The target is PHIKZ252, with this sequence: MKYVFSLIITMVAMSVNAQPVTVSSCYVLHSLAKNMVQFYTNGGEPLEMYAILQDELSIAIDKNQSDKALAINIALDNVDVIYQNLTDPALKLLAKSEGSDLGEMLTEKLSNGCFNIVGEELYDN

We start from this minibinder: LKARQKKVILDLLQYLLDLWAYQVKYERGIKPEENLRKIKETQAKIAAARAEVDEFIAIVKAL

A model of the two together, with the target as the first chain:
Amino acid sequence: MKYVFSLIITMVAMSVNAQPVTVSSCYVLHSLAKNMVQFYTNGGEPLEMYAILQDELSIAIDKNQSDKALAINIALDNVDVIYQNLTDPALKLLAKSEGSDLGEMLTEKLSNGCFNIVGEELYDN
Amino acid sequence: LKARQKKVILDLLQYLLDLWAYQVKYERGIKPEENLRKIKETQAKIAAARAEVDEFIAIVKAL
């Protein structure tokens, strides 16, 4: 587990300078979270999502889109945890039994967490 | 029951997202003593929330 986190952090750290989280980043992250949920719901897997997001990160860096790049880095850090929660049989059953959309809950939690930290430096180099 | 079920799900999702954020900061050497403490606290919260999820699953399956 620790070197899995180490690997993820290393890949993300090469792409982002220390900068504060912005409202614009959080709107992008909300869209990314919805796309990740849809991707996994349609049978996609974390390794495929990593590849998609890493390609998008490279494009955002090349175009100097720092708010988008930060959002993609946050999404990359959450690829596994979103997948694990969406595919957890206990959480799926519990959400279904009380009439909640688990994917929508995850999307809202990630984006609300982002808006709560606007102004903070998430990736300090 | 349903309000508590929703709360347990929301809490567990929040703790798992917090854990990943603290682990990223710790791995990069940002305030490592503070973030290691937060990792341990969050792991305890996850364990408690997971146990509550298991309890609710047993109730749901009994219905």
């Amino acid at each position: 587990m620790k070197y899995v986190f180490s690997l993820i952090i290393t890949m993300v750290a090469m792409s982002v300078n220390a900068q504060p989280v912005t409202v614009s980043s959080c709107y992008v992250l909300h869209s990314l979270a919805k796309n990740m949920v849809q991707f996994y719901t349609n049978g996609g897997e974390p390794l495929e999502m990593y590849a998609i997001l890493q390609d998008e990160l490279s494009i955002a860096i090349d175009k100097n889109q720092s708010d988008k790049a930060l959002a993609i880095n946050i999404a990359l850090d959450n690829v596994d945890v979103i997948y694990q929660n969406l595919t957890d049989p206990a959480l799926k059953l519990l959400a279904k039994s009380e009439g909640s959309d688990l994917g929508e809950m995850l999307t809202e939690k990630l984006s609300n967490g982002c808006f709560n930290i606007v102004g903070e430096e998430l990736y300090d180099n | 029951l349903k309000a508590r079920q929703k709360k347990v799900i929301l809490d567990l999702l929040q703790y798992l997202l917090d854990l990943w954020a603290y682990q990223v900061k710790y791995e990069r050497g940002i305030k490592p003593e503070e973030n290691l403490r937060k990792i341990k606290e969050t792991q305890a919260k996850i364990a408690a929330a997971r146990a509550e999820v298991d309890e609710f699953i047993a109730i749901v399956k009994a219905l």

Every structure and outcome here is computed, reflecting how good an interface looks in prediction, and none has been checked by experiment.

## Mutant 1: I9V

We begin in the binder's first helix with I9V, which shortens Ile9 by one carbon. The starting design cannot be placed reliably on the target, so we cannot say what Ile9 touches.

The mutant underperforms in silico. Its placement is uncertain too, leaving no contacts to explain the result. The starting design remains the template, the best design so far, on which the next substitution is made.

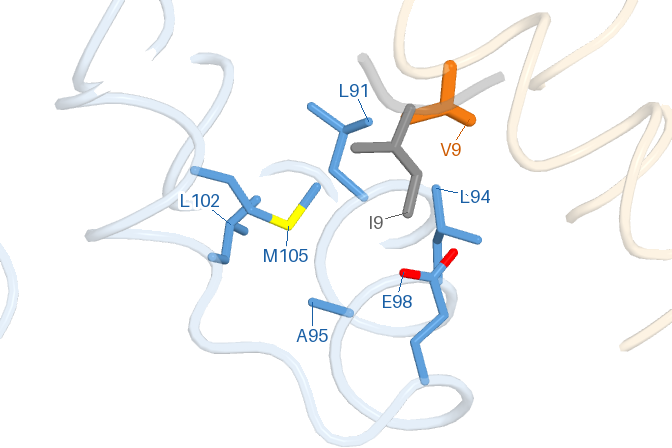
I9V with target Leu91, Leu94, Ala95 and Met105, showing the old side chain in gray, the new one in orange and target residues in blue. Dashes in these pictures mark polar contacts in a single prediction; the discussion ignores those that don't recur across predictions.

## Mutant 2: I57V

I57V makes the same trim in the binder's second helix. Again, the old isoleucine has no contacts we can trust.

The modelled interface improves dramatically. The binder now takes a well-defined position, with Val57 against target Ala90 and Leu94. The smaller side chain probably fits this hydrophobic patch better, allowing the helix to settle. This mutant becomes the template.

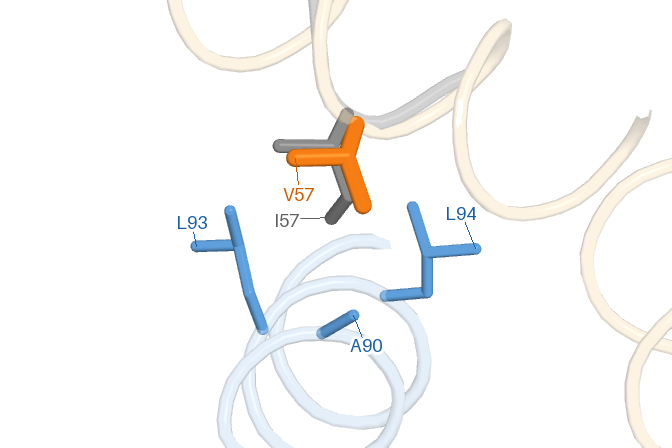
I57V beside target Ala90, Leu93 and Leu94.

## Mutant 3: L16S

Back in the first helix, L16S puts a small polar serine in place of a leucine that only grazes target Asn85.

This substitution is expected to enhance affinity, and we carry it forward. Ser16 merely brushes target Val81 and Asn85, but its neighbours gain contacts: binder Ile9, Leu13 and Leu17 reach target Glu98, Leu102 and Val81, respectively. Meanwhile binder Trp20 leaves target Ile74 and gives up a hydrogen bond to Asp77. Removing bulk seems to let the helix seat differently.

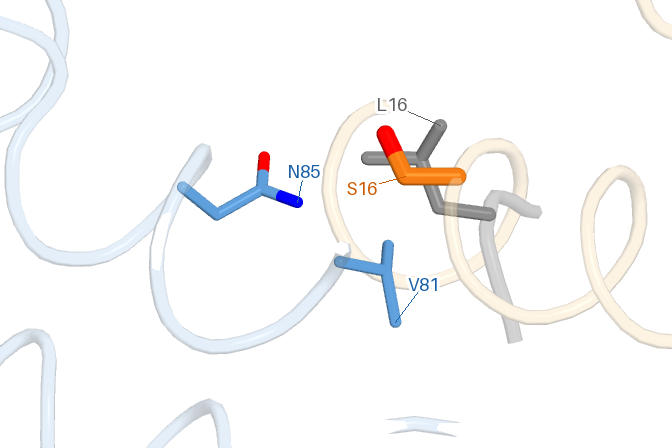
L16S near target Val81 and Asn85.

## Mutant 4: R28K

Binder Arg28, late in the first helix, forms a salt bridge with target Asp77 and rests against Tyr123. R28K keeps the positive charge on a shorter side chain.

The modelled interaction gets much weaker, so arginine stays. Lys28 loses both partners and hydrogen-bonds to the backbone of target Glu121. Binder Trp20 returns to target Ile74 and Asp77, while binder Gln5 and Ile9 lose their packing against target Glu98. Charge alone is apparently insufficient, and arginine's reach and broad, flat tip may help position the helix.

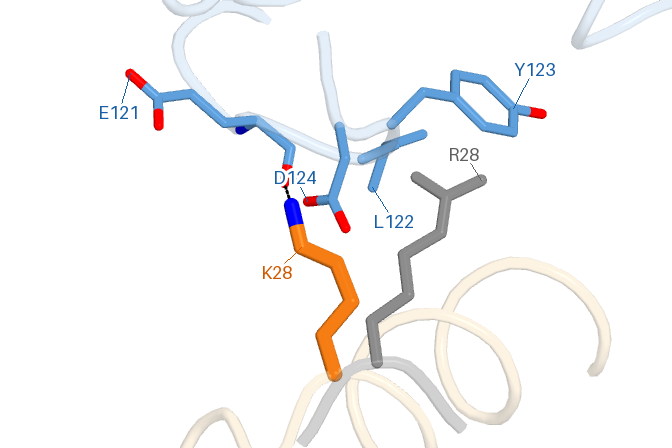
R28K with target Glu121 through Asp124, the old binder laid onto the new pose.

## Mutant 5: I9M

In the current template, binder Ile9 sits among target Leu91, Leu94, Ala95, Glu98 and Met105. I9M gives it a longer, unbranched side chain.

Here the modelled interface deteriorates, and we keep isoleucine. Met9 retains those partners except Glu98. Binder Gln5 gains hydrogen bonds to target Ser97 and the Leu94 backbone, but binder Leu17 loses target Leu110, and binder Lys25 loses target Asn125. Flexible methionine may fill this site less snugly than a branched residue of similar size.

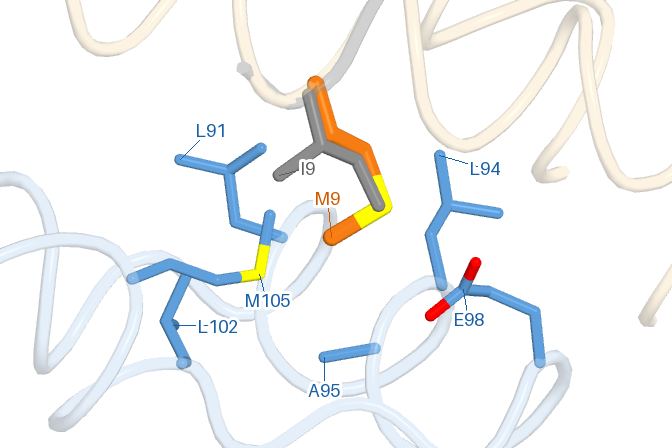
I9M among target Leu91, Leu94, Ala95, Glu98 and Met105.

## Mutant 6: V24N

V24N places a polar amide in the binder's first helix, where Val24 leans on target Tyr123.

Predicted affinity is essentially unchanged, and the template stands. Asn24 makes only glancing contact with target Ser6 and Asp77, and binder Lys25 comes away from target Tyr123 and Asn125. These particular contacts with the target's tail seem to contribute little.

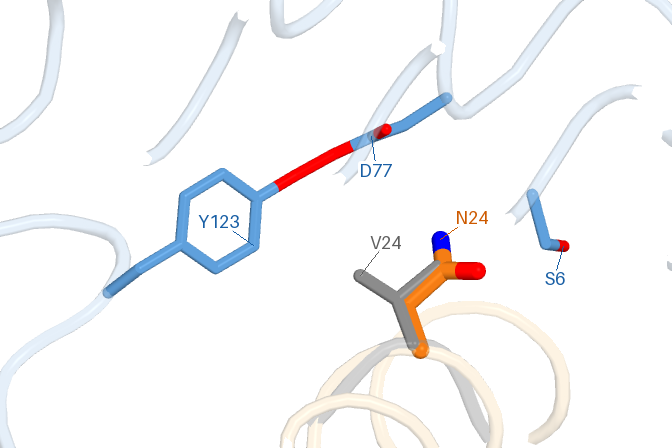
V24N with target Ser6, Asp77 and Tyr123.

## Mutant 7: F56L

On the binder's second helix, Phe56 lies against target Leu94. F56L exchanges its aromatic ring for a smaller aliphatic group.

The modelled interaction gets stronger, making this the new template. Leu56 still meets target Leu94, and binder Gln5 now hydrogen-bonds to that residue's backbone and to target Ser97. Binder Ile9 and Lys25 lose target Glu98 and Asn125, respectively. Leucine may permit a closer fit, although the new hydrogen bonds are no guarantee of a gain, since I9M has them too.

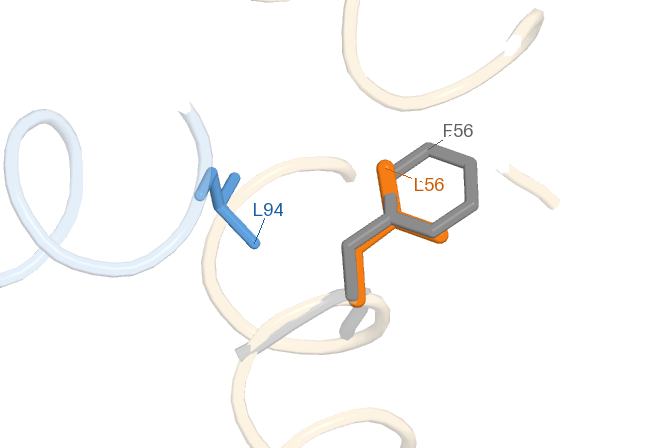
F56L next to target Leu94.

## Mutant 8: L63Q

L63Q makes the binder's C-terminal residue polar. Leu63 lies in a loop and has no lasting contact with the target.

In silico, the mutant performs about as well as the template, which we retain. Gln63 finds no steady partner either, presumably because this position lies outside the interface.

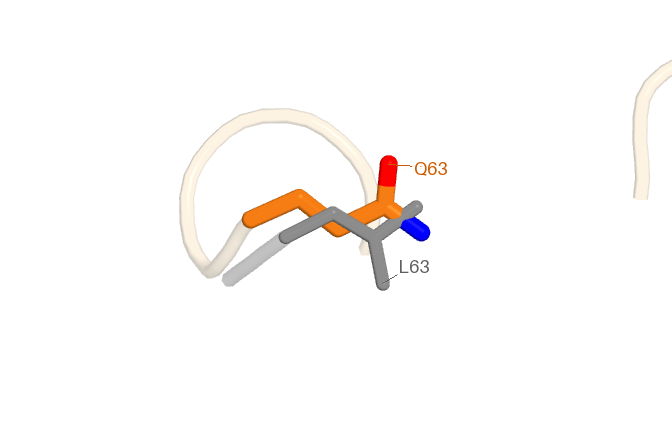
L63Q, with no target residue close enough to be drawn.

## Mutant 9: I9L

I9L moves the branch point of binder Ile9 while preserving its size. At this stage the isoleucine touches target Leu94, Ala95 and Met105.

The modelled interaction holds roughly steady, so the template keeps Ile9. Leucine retains those partners and adds target Leu91, which binder Val53 now reaches as well. Taken with valine and methionine, this suggests that the site prefers a branched hydrophobic residue of leucine's size.

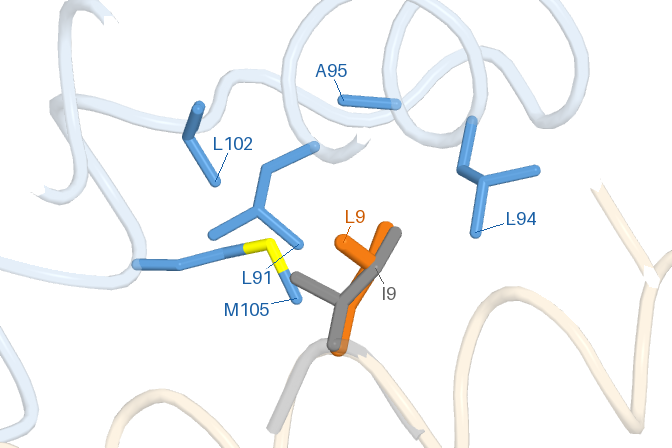
I9L among target Leu91, Leu94, Ala95 and Met105.

## Mutant 10: K25Y

Binder Lys25, in the first helix, lies alongside target Tyr123. K25Y replaces its flexible, charged chain with an aromatic ring.

The substitution is expected to reduce affinity and is set aside. Tyr25 hydrogen-bonds to target Glu120 and contacts Leu122, whose backbone gains a hydrogen bond from binder Arg28. However, binder Leu13, Leu17 and Trp20 lose target Leu102, Val81 and Asp80, respectively. The new contacts at the edge may draw the helix away from its central packing.

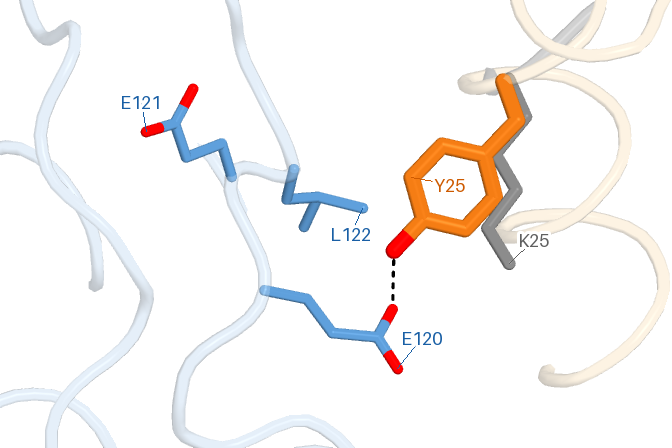
K25Y with target Glu120, Glu121 and Leu122, the old binder laid onto the new pose.

## Mutant 11: R50N

From the second helix, binder Arg50 makes a salt bridge to Asp88 in a target loop. R50N substitutes a shorter, neutral residue.

This mutant underperforms by a wide margin in silico, and Arg50 stays. Asn50 has no stable partner. The first helix rearranges its contacts too: binder Leu13 trades target Leu102 for Lys109, binder Leu17 loses target Val81, and binder Trp20 moves from target Asp80 to Ile74 and Asp77. The salt bridge probably anchors the orientation of the whole binder.

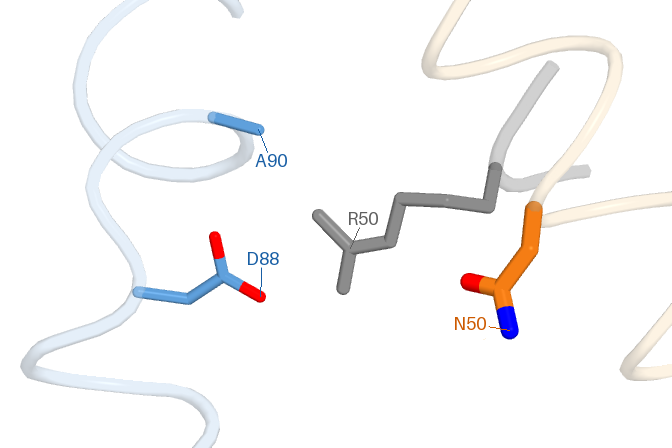
R50N near target Asp88 and Ala90.

## Mutant 12: K25I

K25I returns to the binder lysine that touches target Tyr123, this time with a branched hydrophobic replacement.

The modelled interaction weakens, leaving the template as it is. Ile25 meets target Glu120, and binder Arg28 meets target Leu122. Binder Leu17 and Trp20 both lose target Val81, and the tryptophan swaps target Asp80 for Ile74. As with tyrosine, a displaced helix is the likely cost, since V24N shows that the lysine's contact with target Tyr123 can go without penalty.

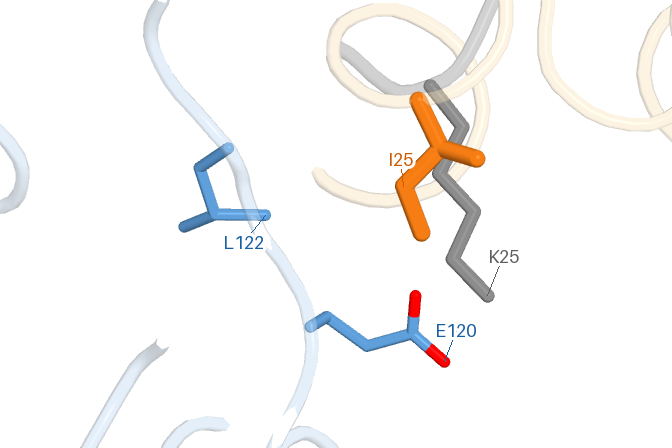
K25I with target Glu120 and Leu122, the old binder laid onto the new pose.

## Mutant 13: V53W

Binder Val53, in the second helix, is another partner of target Leu94. V53W introduces a large indole ring here.

The modelled interface deteriorates sharply, and valine is retained. The binder can no longer be positioned with confidence, so there are no new contacts to read. Most likely tryptophan is too bulky for this spot, in keeping with the preference for smaller residues at binder positions 56 and 57.

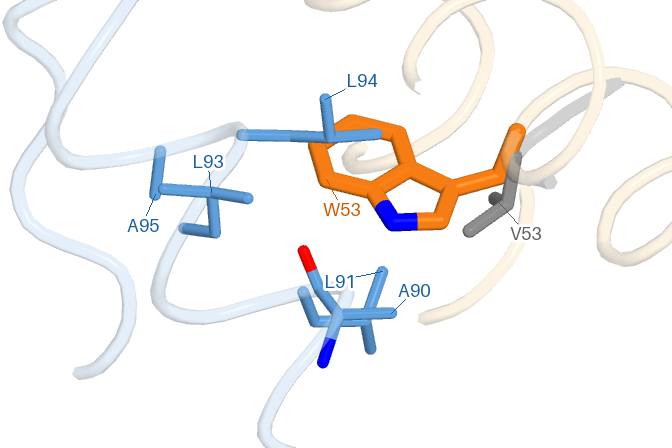
V53W with target Ala90, Leu91 and Leu94, the mutant laid onto the template's pose.

## Mutant 14: L13F

Midway along the first helix, binder Leu13 nestles among target Asn85, Leu102, Met105 and Leu106. L13F makes it larger and aromatic.

Little change in affinity is expected, and we stay with leucine. Phe13 keeps target Asn85 and Leu106 but exchanges the others for Val81, Ile82, Lys109 and Leu110. Among the surrounding changes, binder Gln14 loses its hydrogen bond to target Lys109, while binder Trp20 gains one to the backbone of target Asp77. There seems to be room for a ring, with gains and losses roughly cancelling.

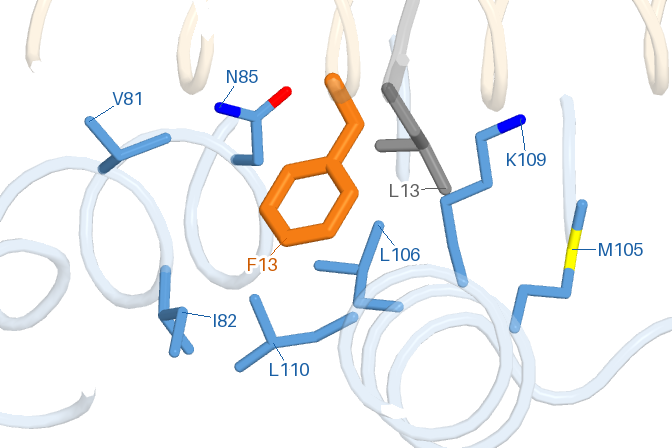
L13F among target Val81, Ile82, Asn85, Leu106, Lys109 and Leu110.

## Mutant 15: Q14F

Next door, binder Gln14 both rests against target Lys109 and hydrogen-bonds to it. Q14F swaps its amide for a phenyl ring.

This is expected to reduce affinity greatly, so the template keeps glutamine. Phe14 still touches target Lys109 but cannot form the hydrogen bond. Binder Leu13 shifts from target Leu102 to Lys109, binder Leu17 leaves target Val81 and Lys109 for Gly113, and binder Trp20 reaches target Ile74. Because L13F loses the same hydrogen bond without a net cost, the ring's disturbance of nearby packing probably matters too.

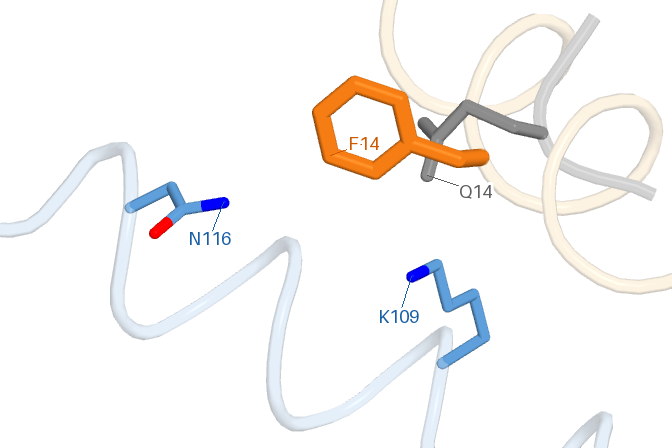
Q14F beside target Lys109 and Asn116.

## Mutant 16: W20K

Binder Trp20, in the first helix, lies across target Asp80 and Val81. W20K replaces its rigid ring with a flexible, positively charged chain.

The mutant outperforms the template in silico and takes its place. Lys20 rests against target Asp77. No salt bridge appears, but a positive side chain plausibly suits the acidic surface around target Asp77 and Asp80 better than a bulky indole does.

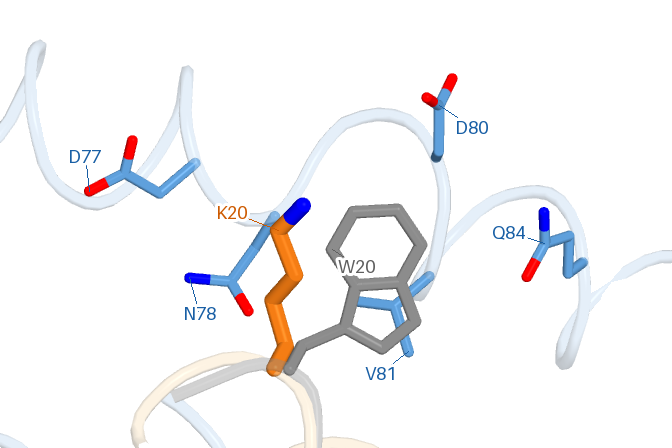
W20K with target Asp77, Asn78, Asp80, Val81 and Gln84.

## What the predictions favor

The best design overall carries L16S, W20K, F56L and I57V. It far outperforms the start in silico, and its interface is predicted with confidence.

Its sequence is: LKARQKKVILDLLQYSLDLKAYQVKYERGIKPEENLRKIKETQAKIAAARAEVDELVAIVKAL

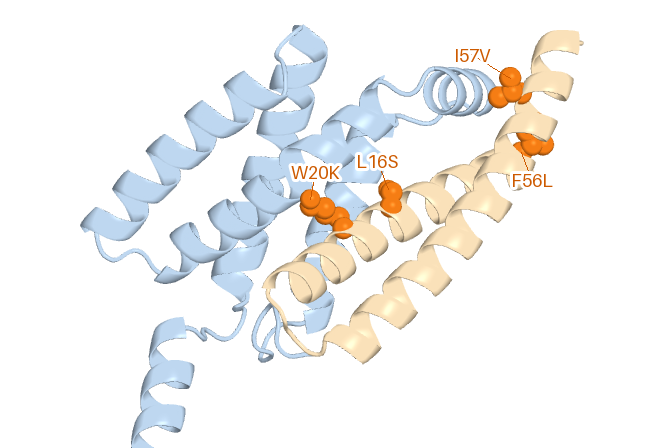
The whole final complex, with the target in pale blue, the binder in pale orange and the side chains that differ from the start as orange spheres.

Against this target, the predictions favor a hydrophobic centre built from modest side chains. On the binder's first helix, Ile9, Leu10, Leu12, Leu13 and Leu17 cover a target surface that includes Leu91, Leu94, Met105, Leu106 and Leu110. Binder position 9 does best with isoleucine or leucine, position 13 accepts leucine or phenylalanine, and position 16 prefers serine to leucine. On the second helix, Val53, Leu56 and Val57 gather around target Leu94, and at each position the larger alternative fares worse.

Around that centre, the models favor specific polar residues: binder Arg50 opposite target Asp88, binder Gln14 at target Lys109, and binder Lys20 by target Asp77. Binder position 28 prefers arginine to lysine, though that comparison predates W20K, and in the final design Arg28 touches target Tyr123 without its earlier salt bridge. Binder positions 24 and 63 tolerate polar replacements.

The predictions argue against bulk on the second helix's contact face, removing the binder's Arg50 salt bridge, phenylalanine at binder position 14, and tyrosine or isoleucine in place of binder Lys25. New contacts with target Glu120 through Leu122 deserve caution, because here they come with lost packing elsewhere and a weaker modelled interaction.